Designing a minibinder against phosphoribosylglycinamide formyltransferase

An isoleucine flanked by two glycines marks this site, a greasy side chain on a loop with no bulky neighbours. It belongs to phosphoribosylglycinamide formyltransferase, a purine biosynthesis enzyme, here from a bacterium of the Terrabacteria group. All structures and outcomes below are computed, so read every effect on binding as a prediction.

Target sequence: MKIAIFGSGNGSNFQALAEYIIKNKNQYKLVMVICDKPNAYILERAKKLNIQSYLVDYNQHKSKTDAEKSIIDLLVNDEVDYILLAGFMKILSTSFIDKFQNRIINIHPSLLPSYPGIGAIKKAYDNHDEYIGVTTHYVDGGVDTGKIILQDKIKVNYEKSLEEITHEIHKIEHVLYIKTLQKLLQNYEQRD

Starting binder, 64 residues: MSDEFSEEARLRIIREDAKDLFEKYKAQLLKDPKEFFEDLKEEDYPKEFYYYLYGFVYYELYLR

Predicted complex (target, then binder):
């Protein structure tokens, strides 16, 4: 099963996924990382792991559509099965999503449908929710509205700061994304 | 290629990014703009991104 990962920043979810895929190369192939930011640490992580990365700097393209066409050509040429979003900051167009229908995965730090959109962890923390969670889902062009794949949660200790709780959430993100990849493989192997 | 052409391309992309974010998060953004911008500050966007986004919000709230 051929995987591409998209990121714009630190790439901690990319790191966890890549290490898992490298240890399971008979089942998965991480064919590329797409990054839109020239100085993002995800590019350094990819180099250290000897994984092909592509910088697609939208500032070097005529438009968002032109940049997306460059990305699509890379994905199609390598026959990518699934795209995993891992801190990717660009908003994918509807035509891009339609081209890769049911093949784009996102991770969101809430128990969807609760707290869609920006600031989810902070909102749940400020509301003193008993649990804060993480969801993986398909991308359908809405704000975190695609079909849910998996969820996980922590019970919040409010003696801890928002920063400490955010760090705990990022740890469960890594585990949940690996479990999501395993579930995608089951579905992939059952198709014929 | 002059710096003016490079700056024009940069600003065009920043404006497109701000427009895309505005359209995607419009409901959340218009419900509580102050909270949204406070949350968004943790993202490392260019200053022009925030100015374009503010312009879209102001237009929608006061001029539409």
């Amino acid at each position: 099963m051929k995987i591409a990962i998209f990121g714009s920043g630190n790439g901690s979810n990319f790191q966890a996924l890549a290490e898992y895929i490298i240890k399971n190369k008979n089942q998965y192939k991480l064919v590329m990382v797409i990054c839109d930011k020239p100085n993002a640490y995800i590019l350094e992580r990819a180099k250290k792991l000897n994984i092909q990365s592509y910088l697609v700097d939208y500032n070097q393209h005529k438009s968002k559509t032109d940049a997306e066409k460059s990305i699509i050509d890379l994905l199609v040429n390598d026959e990518v099965d699934y795209i995993l979003l891992a801190g990717f900051m660009k908003i994918l167009s509807t035509s891009f999503i339609d081209k890769f229908q049911n093949r784009i995965i996102n991770i969101h730090p809430s128990l969807l449908p609760s707290y869609p959109g920006i600031g989810a962890i902070k909102k749940a923390y400020d509301n003193h929710d008993e649990y804060i969670g993480v969801t993986t889902h398909y991308v359908d062009g809405g704000v975190d509205t695609g079909k849910i794949i998996l969820q996980d949660k922590i019970k919040v200790n409010y003696e801890k700061s928002l920063e400490e709780i955010t760090h705990e959430i990022h740890k469960i993100e890594h585990v949940l994304y690996i479990k999501t990849l395993q579930k995608l493989l089951q579905n992939y192997e059952q198709r014929d | 290629m002059s710096d003016e052409f490079s700056e024009e391309a940069r600003l065009r992309i920043i404006r497109e990014d701000a427009k895309d974010l505005f359209e995607k998060y419009k409901a959340q953004l218009l419900k509580d703009p102050k909270e949204f911008f406070e949350d968004l500050k943790e993202e490392d966007y260019p200053k022009e991104f925030y100015y374009y986004l503010y312009g879209f919000v102001y237009y929608e709230l006061y001029l539409r």

That isoleucine is target Ile118. The binder's first helix runs past the target's Tyr58 to Lys64 stretch, then Lys90 and Ile91, and on to the Ile118 loop. Its second helix also meets Ile118, and the following loop covers target Met89. Substitutions are always in the binder, and each trial is compared with the baseline, the best design so far.

Trial 1. What happens with Asp17→Ser in the first helix and Tyr45→Arg in the loop after the second? Result: The design ranks far worse. In the baseline, Asp17 forms a salt bridge with target Lys90, and Tyr45 rests on target Met89. Serine lacks the charge, and arginine brings a positive group to a greasy spot. Either might matter, but the variant cannot be placed reliably on the target, so its new contacts are unknown.

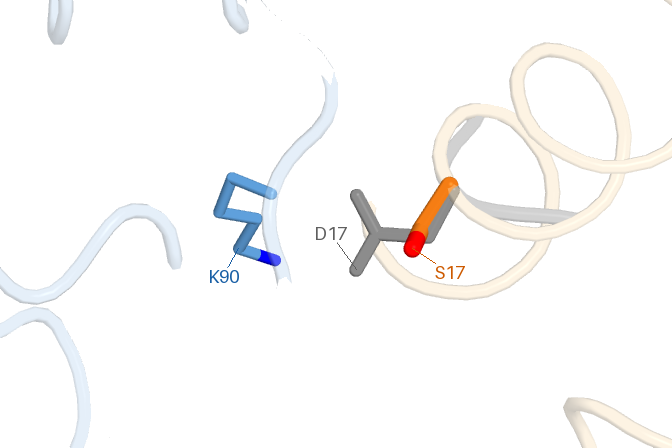
Asp17→Ser near target Lys90, overlaid on the earlier design's pose, with the old side chain gray, the new one orange and target residues blue. These views use one predicted model apiece and draw its polar contacts as dashes; the description keeps to bonds found in a majority of the models.

Trial 2. How does the binder fare with Asp39→Leu in the second helix and Tyr45→Gln? Result: Its rank is about the same. Asp39 touches only target Gly119, whereas leucine also reaches Ile118 and Lys122. Gln45 keeps no steady hold on the target, and binder Glu43 slips off target Met89 too. A gain on one patch may offset a loss on the other. Neither substitution is kept.

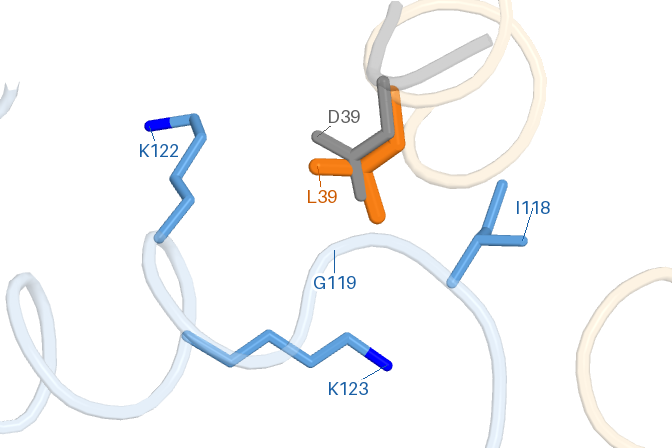
Asp39→Leu beside target Ile118, Gly119, Lys122 and Lys123.

Trial 3. What about Asp39→Tyr with the loop substitution Glu43→Lys? Result: This pair ranks far worse. The original residues touch target Gly119 and Met89 respectively, and the model finds no trustworthy position for the variant. Removing acids and adding a base could be unhelpful against a site rich in lysine, though the effects cannot be separated.

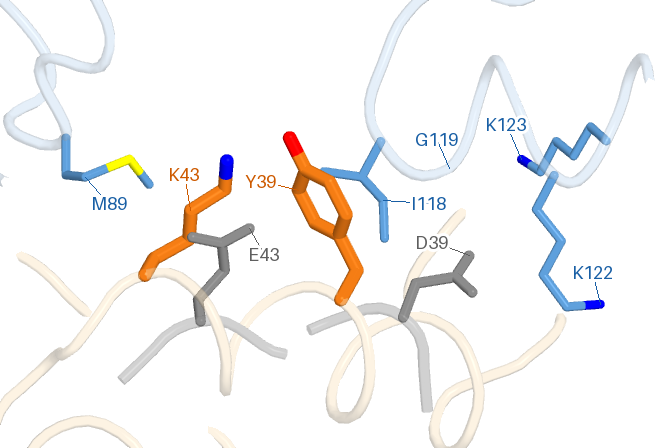
Asp39→Tyr and Glu43→Lys with target Met89, Ile118, Gly119, Lys122 and Lys123.

Trial 4. What comes of Arg12→Asp in the first helix together with Asp39→Trp? Result: A worse rank follows. Arg12 hydrogen-bonds to the backbone of target Lys62, a job the short aspartate is unlikely to take over. Tryptophan adds considerable bulk beside target Gly119. The variant's docking is uncertain, leaving the cause open.

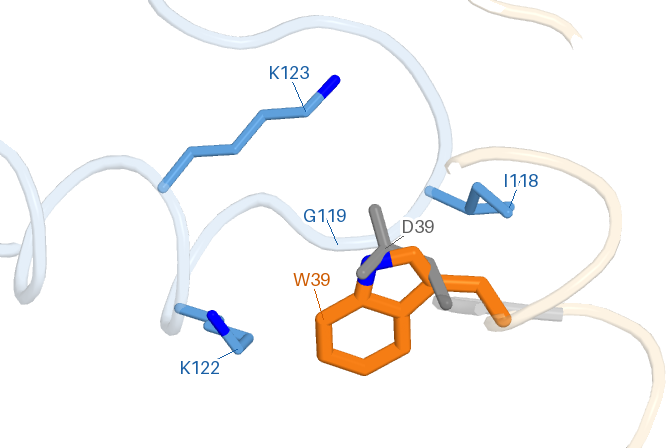
Asp39→Trp near target Ile118, Gly119, Lys122 and Lys123.

Trial 5. How do Glu16→Lys and Phe36→Gln, one in each helix, compare? Result: They rank worse, with no dependable model of the complex. Glu16 hydrogen-bonds to the backbone of target Lys64, and Phe36 lies against target Ile118. Lysine may be repelled by the target's lysine, while glutamine makes a more polar partner for the isoleucine.

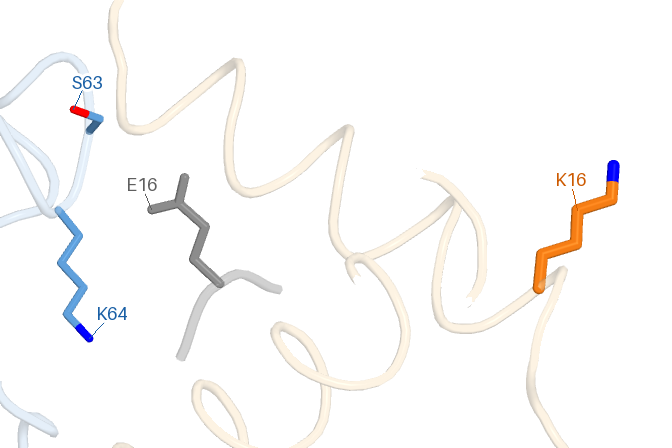
Glu16→Lys near target Ser63 and Lys64, overlaid on the earlier design's pose.

Trial 6. What follows from Gln28→Asn, late in the first helix, and Tyr45→Phe? Result: The variant ranks far worse. Gln28 hydrogen-bonds to the backbone of target Ile118, and asparagine, one carbon shorter, may fall short of it. Phenylalanine retains the ring that meets target Met89. The shortened amide is the likelier suspect, but the variant's placement is too doubtful to confirm this.

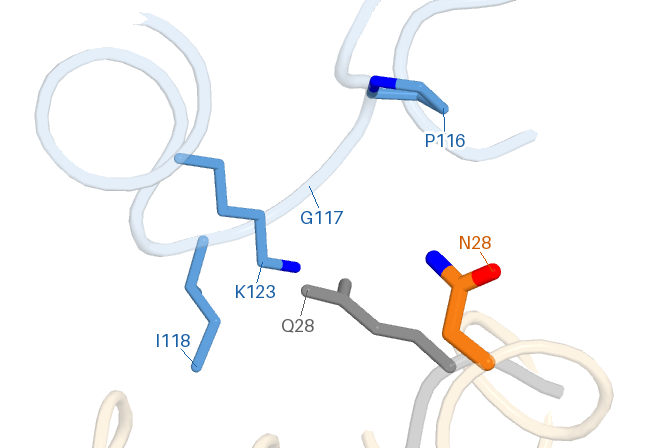
Gln28→Asn with target Pro116, Gly117, Ile118 and Lys123.

Trial 7. Where do Leu21→His and Lys24→Tyr, both in the first helix, leave the design? Result: It ranks worse. Leu21 only grazes target Ile91, while Lys24 lies along Ile91 and Val143. A polar ring at 21 or a bulky one at 24 might suit this greasy patch poorly, although no convincing arrangement emerges to show it. The starting design is still the baseline.

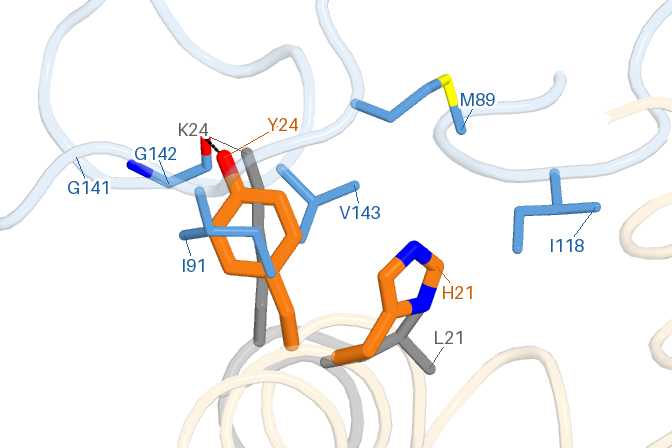
Leu21→His and Lys24→Tyr with target Met89, Ile91, Ile118 and Val143.

Trial 8. What do Ala9→His, early in the first helix, and Asp39→Leu do together? Result: The design ranks better. Alanine scarcely reaches target Asn59, but histidine hydrogen-bonds to the backbones of Asn59 and His61 and leans on Lys62. Leucine again extends from target Gly119 to Ile118 and Lys122. Binder Ile13 picks up target Asn59, while binder Arg12 loses its bond to target Lys62. Polar contacts at one end and greasy cover at the other plausibly both help, and both substitutions enter the baseline.

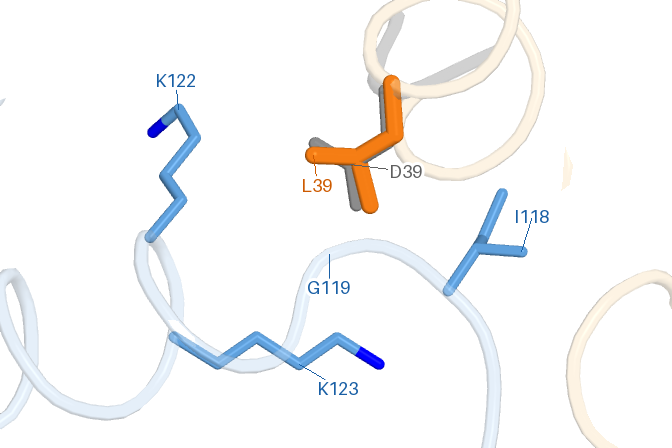
Asp39→Leu against target Ile118, Gly119, Lys122 and Lys123.

Trial 9. What is the effect of Ile13→Met and Lys24→Ala in the first helix? Result: The pair ranks better and is carried forward. Methionine meets the same target residues as isoleucine: Tyr58, Asn59 and Ser63. Ala24 keeps target Ile91 but gives up Val143, and binder Gln28 now touches target Gly117. The contacts do not clearly explain the gain. Methionine's flexibility may ease the fit, or alanine may let the helix settle closer.

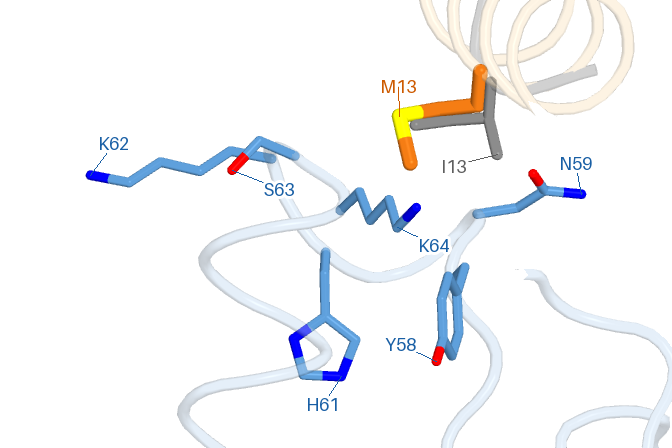
Ile13→Met beside target Tyr58, Asn59, Ser63 and their neighbours.

Trial 10. How does the baseline respond to Gln28→Met and Leu39→Lys? Result: Its rank gets worse. Met28 touches target Pro116, Gly117 and Val143, but cannot make glutamine's hydrogen bond to the Ile118 backbone. Lys39 keeps leucine's contacts with target Ile118 and Gly119 while bringing positive charge near target Lys123, whose salt bridge with binder Glu35 disappears. The lost hydrogen bond or the added charge could be responsible.

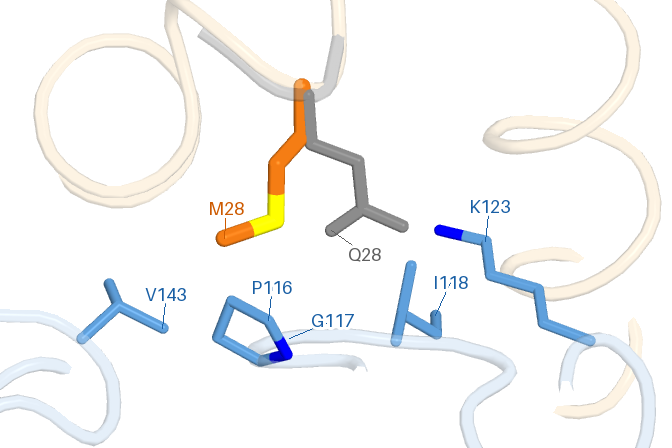
Gln28→Met with target Pro116, Gly117, Ile118, Lys123 and Val143.

Trial 11. What happens with Phe5→Leu, in the binder's opening loop, and Phe36→Met? Result: This design ranks worse. Phe5 spreads across target Gln60, His61 and Lys62, whereas leucine reaches only Gln60. Met36 still meets target Ile118, though binder Glu35 again loses target Lys123. The smaller footprint at position 5 is a reasonable explanation, without being isolated.

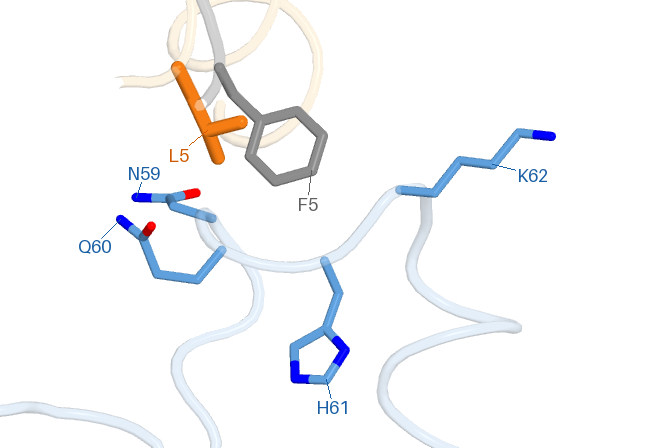
Phe5→Leu near target Asn59, Gln60, His61 and Lys62.

Trial 12. How do the second-helix neighbours Leu39→Phe and Leu40→Met perform? Result: The rank hardly moves. Phe39 adds target Lys122 and Lys123 to leucine's current partners, Ile118 and Gly119. Met40 sits against target Ile118, which Leu40 only brushes in this baseline. A ring evidently can fit at 39, but the extra contact brings no clear predicted benefit, and the baseline stands.

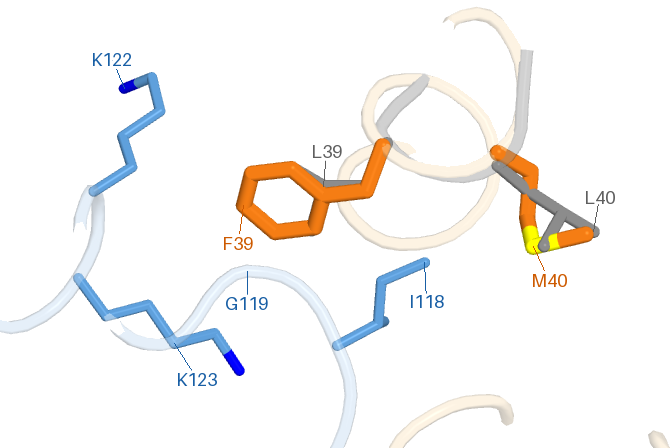
Leu39→Phe and Leu40→Met with target Ile118, Gly119, Lys122 and Lys123.

Trial 13. What about Met13→Phe combined with Leu21→Val? Result: The combination ranks far worse. Phe13 keeps methionine's partners and adds target His61 and Lys62, while Val21, like leucine, only skims target Ile91. The contacts alone do not account for the drop. The rigid ring may crowd the target loop, or valine, which favors helices less than leucine does, may unsettle the binder.

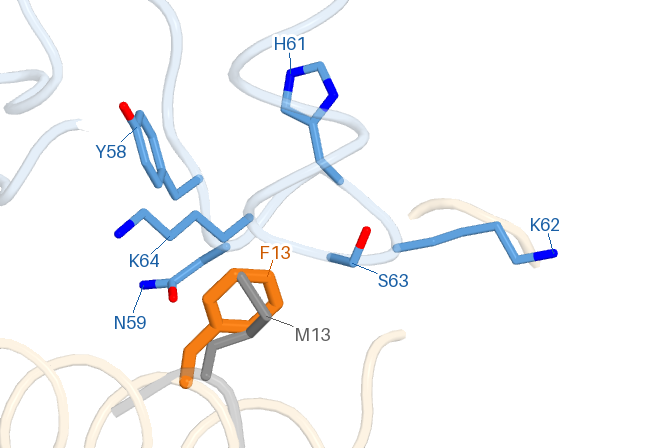
Met13→Phe with target Tyr58, Asn59 and His61 through Lys64.

Trial 14. What comes of Glu35→Ser and Phe36→Val in the second helix? Result: The design ranks about level with the baseline and is not adopted. Serine gives up the salt bridge to target Lys123, and valine hardly reaches target Ile118. Binder Gln28 shifts its packing from target Gly117 to Ile118, perhaps compensating. Neither the salt bridge nor the ring seems essential here, so the loss of that bridge is a weak explanation for trials 10 and 11.

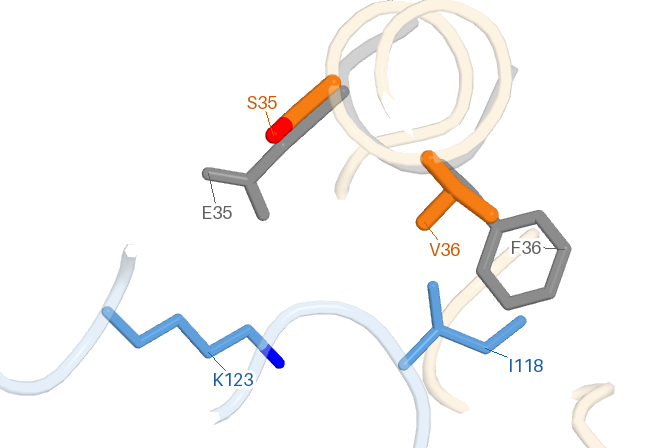
Glu35→Ser and Phe36→Val near target Ile118 and Lys123.

Trial 15. Where does the design land with Asp17→Ala and Glu43→Tyr? Result: It ranks much the same, so the baseline stays. Ala17 loses aspartate's packing and salt bridge with target Lys90. Tyr43 touches target Met89 as glutamate does, and binder Asp20 gains packing against target Lys64. The Lys90 bridge looks dispensable in this setting, which cautions against blaming its loss alone for trial 1.

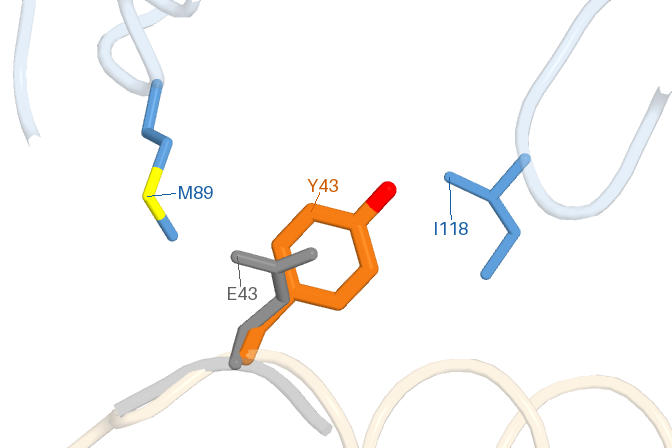
Glu43→Tyr beside target Met89 and Ile118.

Trial 16. What do Leu21→Tyr and Tyr45→Phe produce? Result: The design ranks better, and both substitutions join the baseline. Where leucine only grazes target Ile91, tyrosine lies against Ile91 and Met89 and hydrogen-bonds to the Met89 backbone. Phe45 preserves the old contact with target Met89. Tyr21 probably supplies the gain, since its ring and hydroxyl suit a greasy patch edged by backbone, but it is never tested alone.

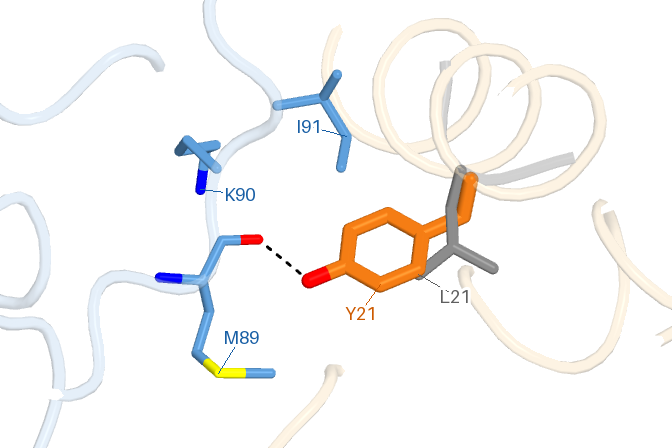
Leu21→Tyr with target Met89, Lys90 and Ile91.

Trial 17. How do the loop substitutions Ser6→Pro and Glu43→Leu fare? Result: The rank is essentially unchanged, and neither is kept. Position 6 has no lasting target contact before or after, and Leu43 meets target Met89 just as glutamate does. Small shifts elsewhere may cancel: binder Arg12 regains its bond to target Lys62, for example, while binder Phe5 lets go of target Gln60.

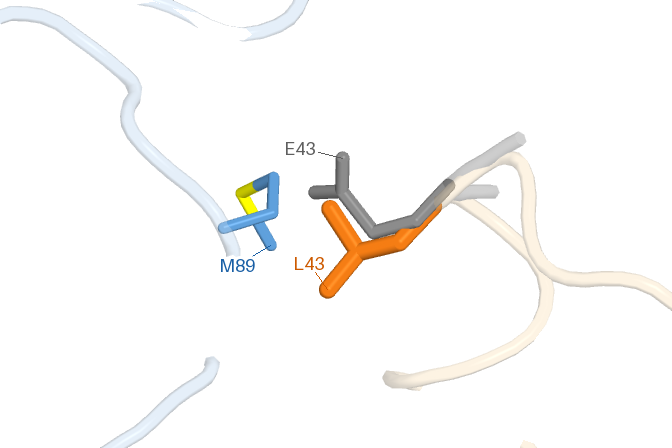
Glu43→Leu beside target Met89.

The best design overall comes from trial 16 and carries Ala9→His, Ile13→Met, Leu21→Tyr, Lys24→Ala, Asp39→Leu and Tyr45→Phe. It ranks far better than the start, and its interface is predicted with confidence.

Final binder: MSDEFSEEHRLRMIREDAKDYFEAYKAQLLKDPKEFFELLKEEDFPKEFYYYLYGFVYYELYLR

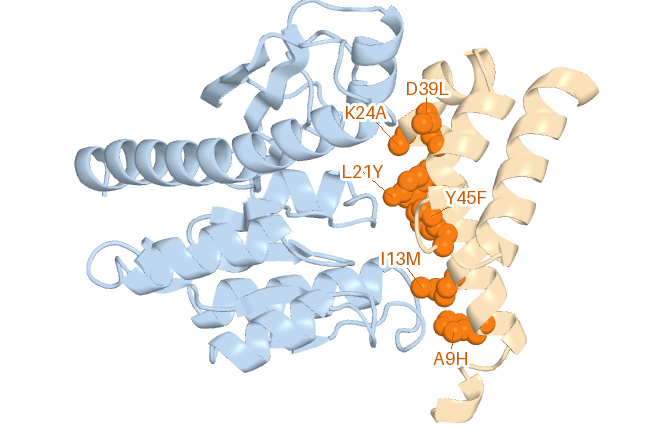
The final complex, with the target pale blue, the binder pale orange and side chains that differ from the start as orange spheres.

What does this target want from a binder? The predictions favor greasy packing combined with hydrogen bonds to the target's loop backbones, though paired substitutions leave individual credit uncertain. Against target Tyr58 to Ser63, they favor an aromatic ring at binder position 5, histidine at 9 and flexible methionine at 13. Around target Met89 and Ile91, they favor tyrosine at 21, a small residue at 24 and phenylalanine at 45. The target's Ile118 loop is best served by the full reach of binder Gln28, with hydrophobic cover from binder Tyr25, Phe36, Leu39 and Leu40.

Binder Asp20 retains a salt bridge to target Lys64, while the acids at binder positions 17, 35 and 43 appear replaceable. The predictions argue against adding positive charge near this lysine-rich site, since every trial that introduces lysine or arginine ranks worse. They also discourage replacing Gln28 or pairing a ring at 13 with valine at 21, where broader contact comes with a far worse rank.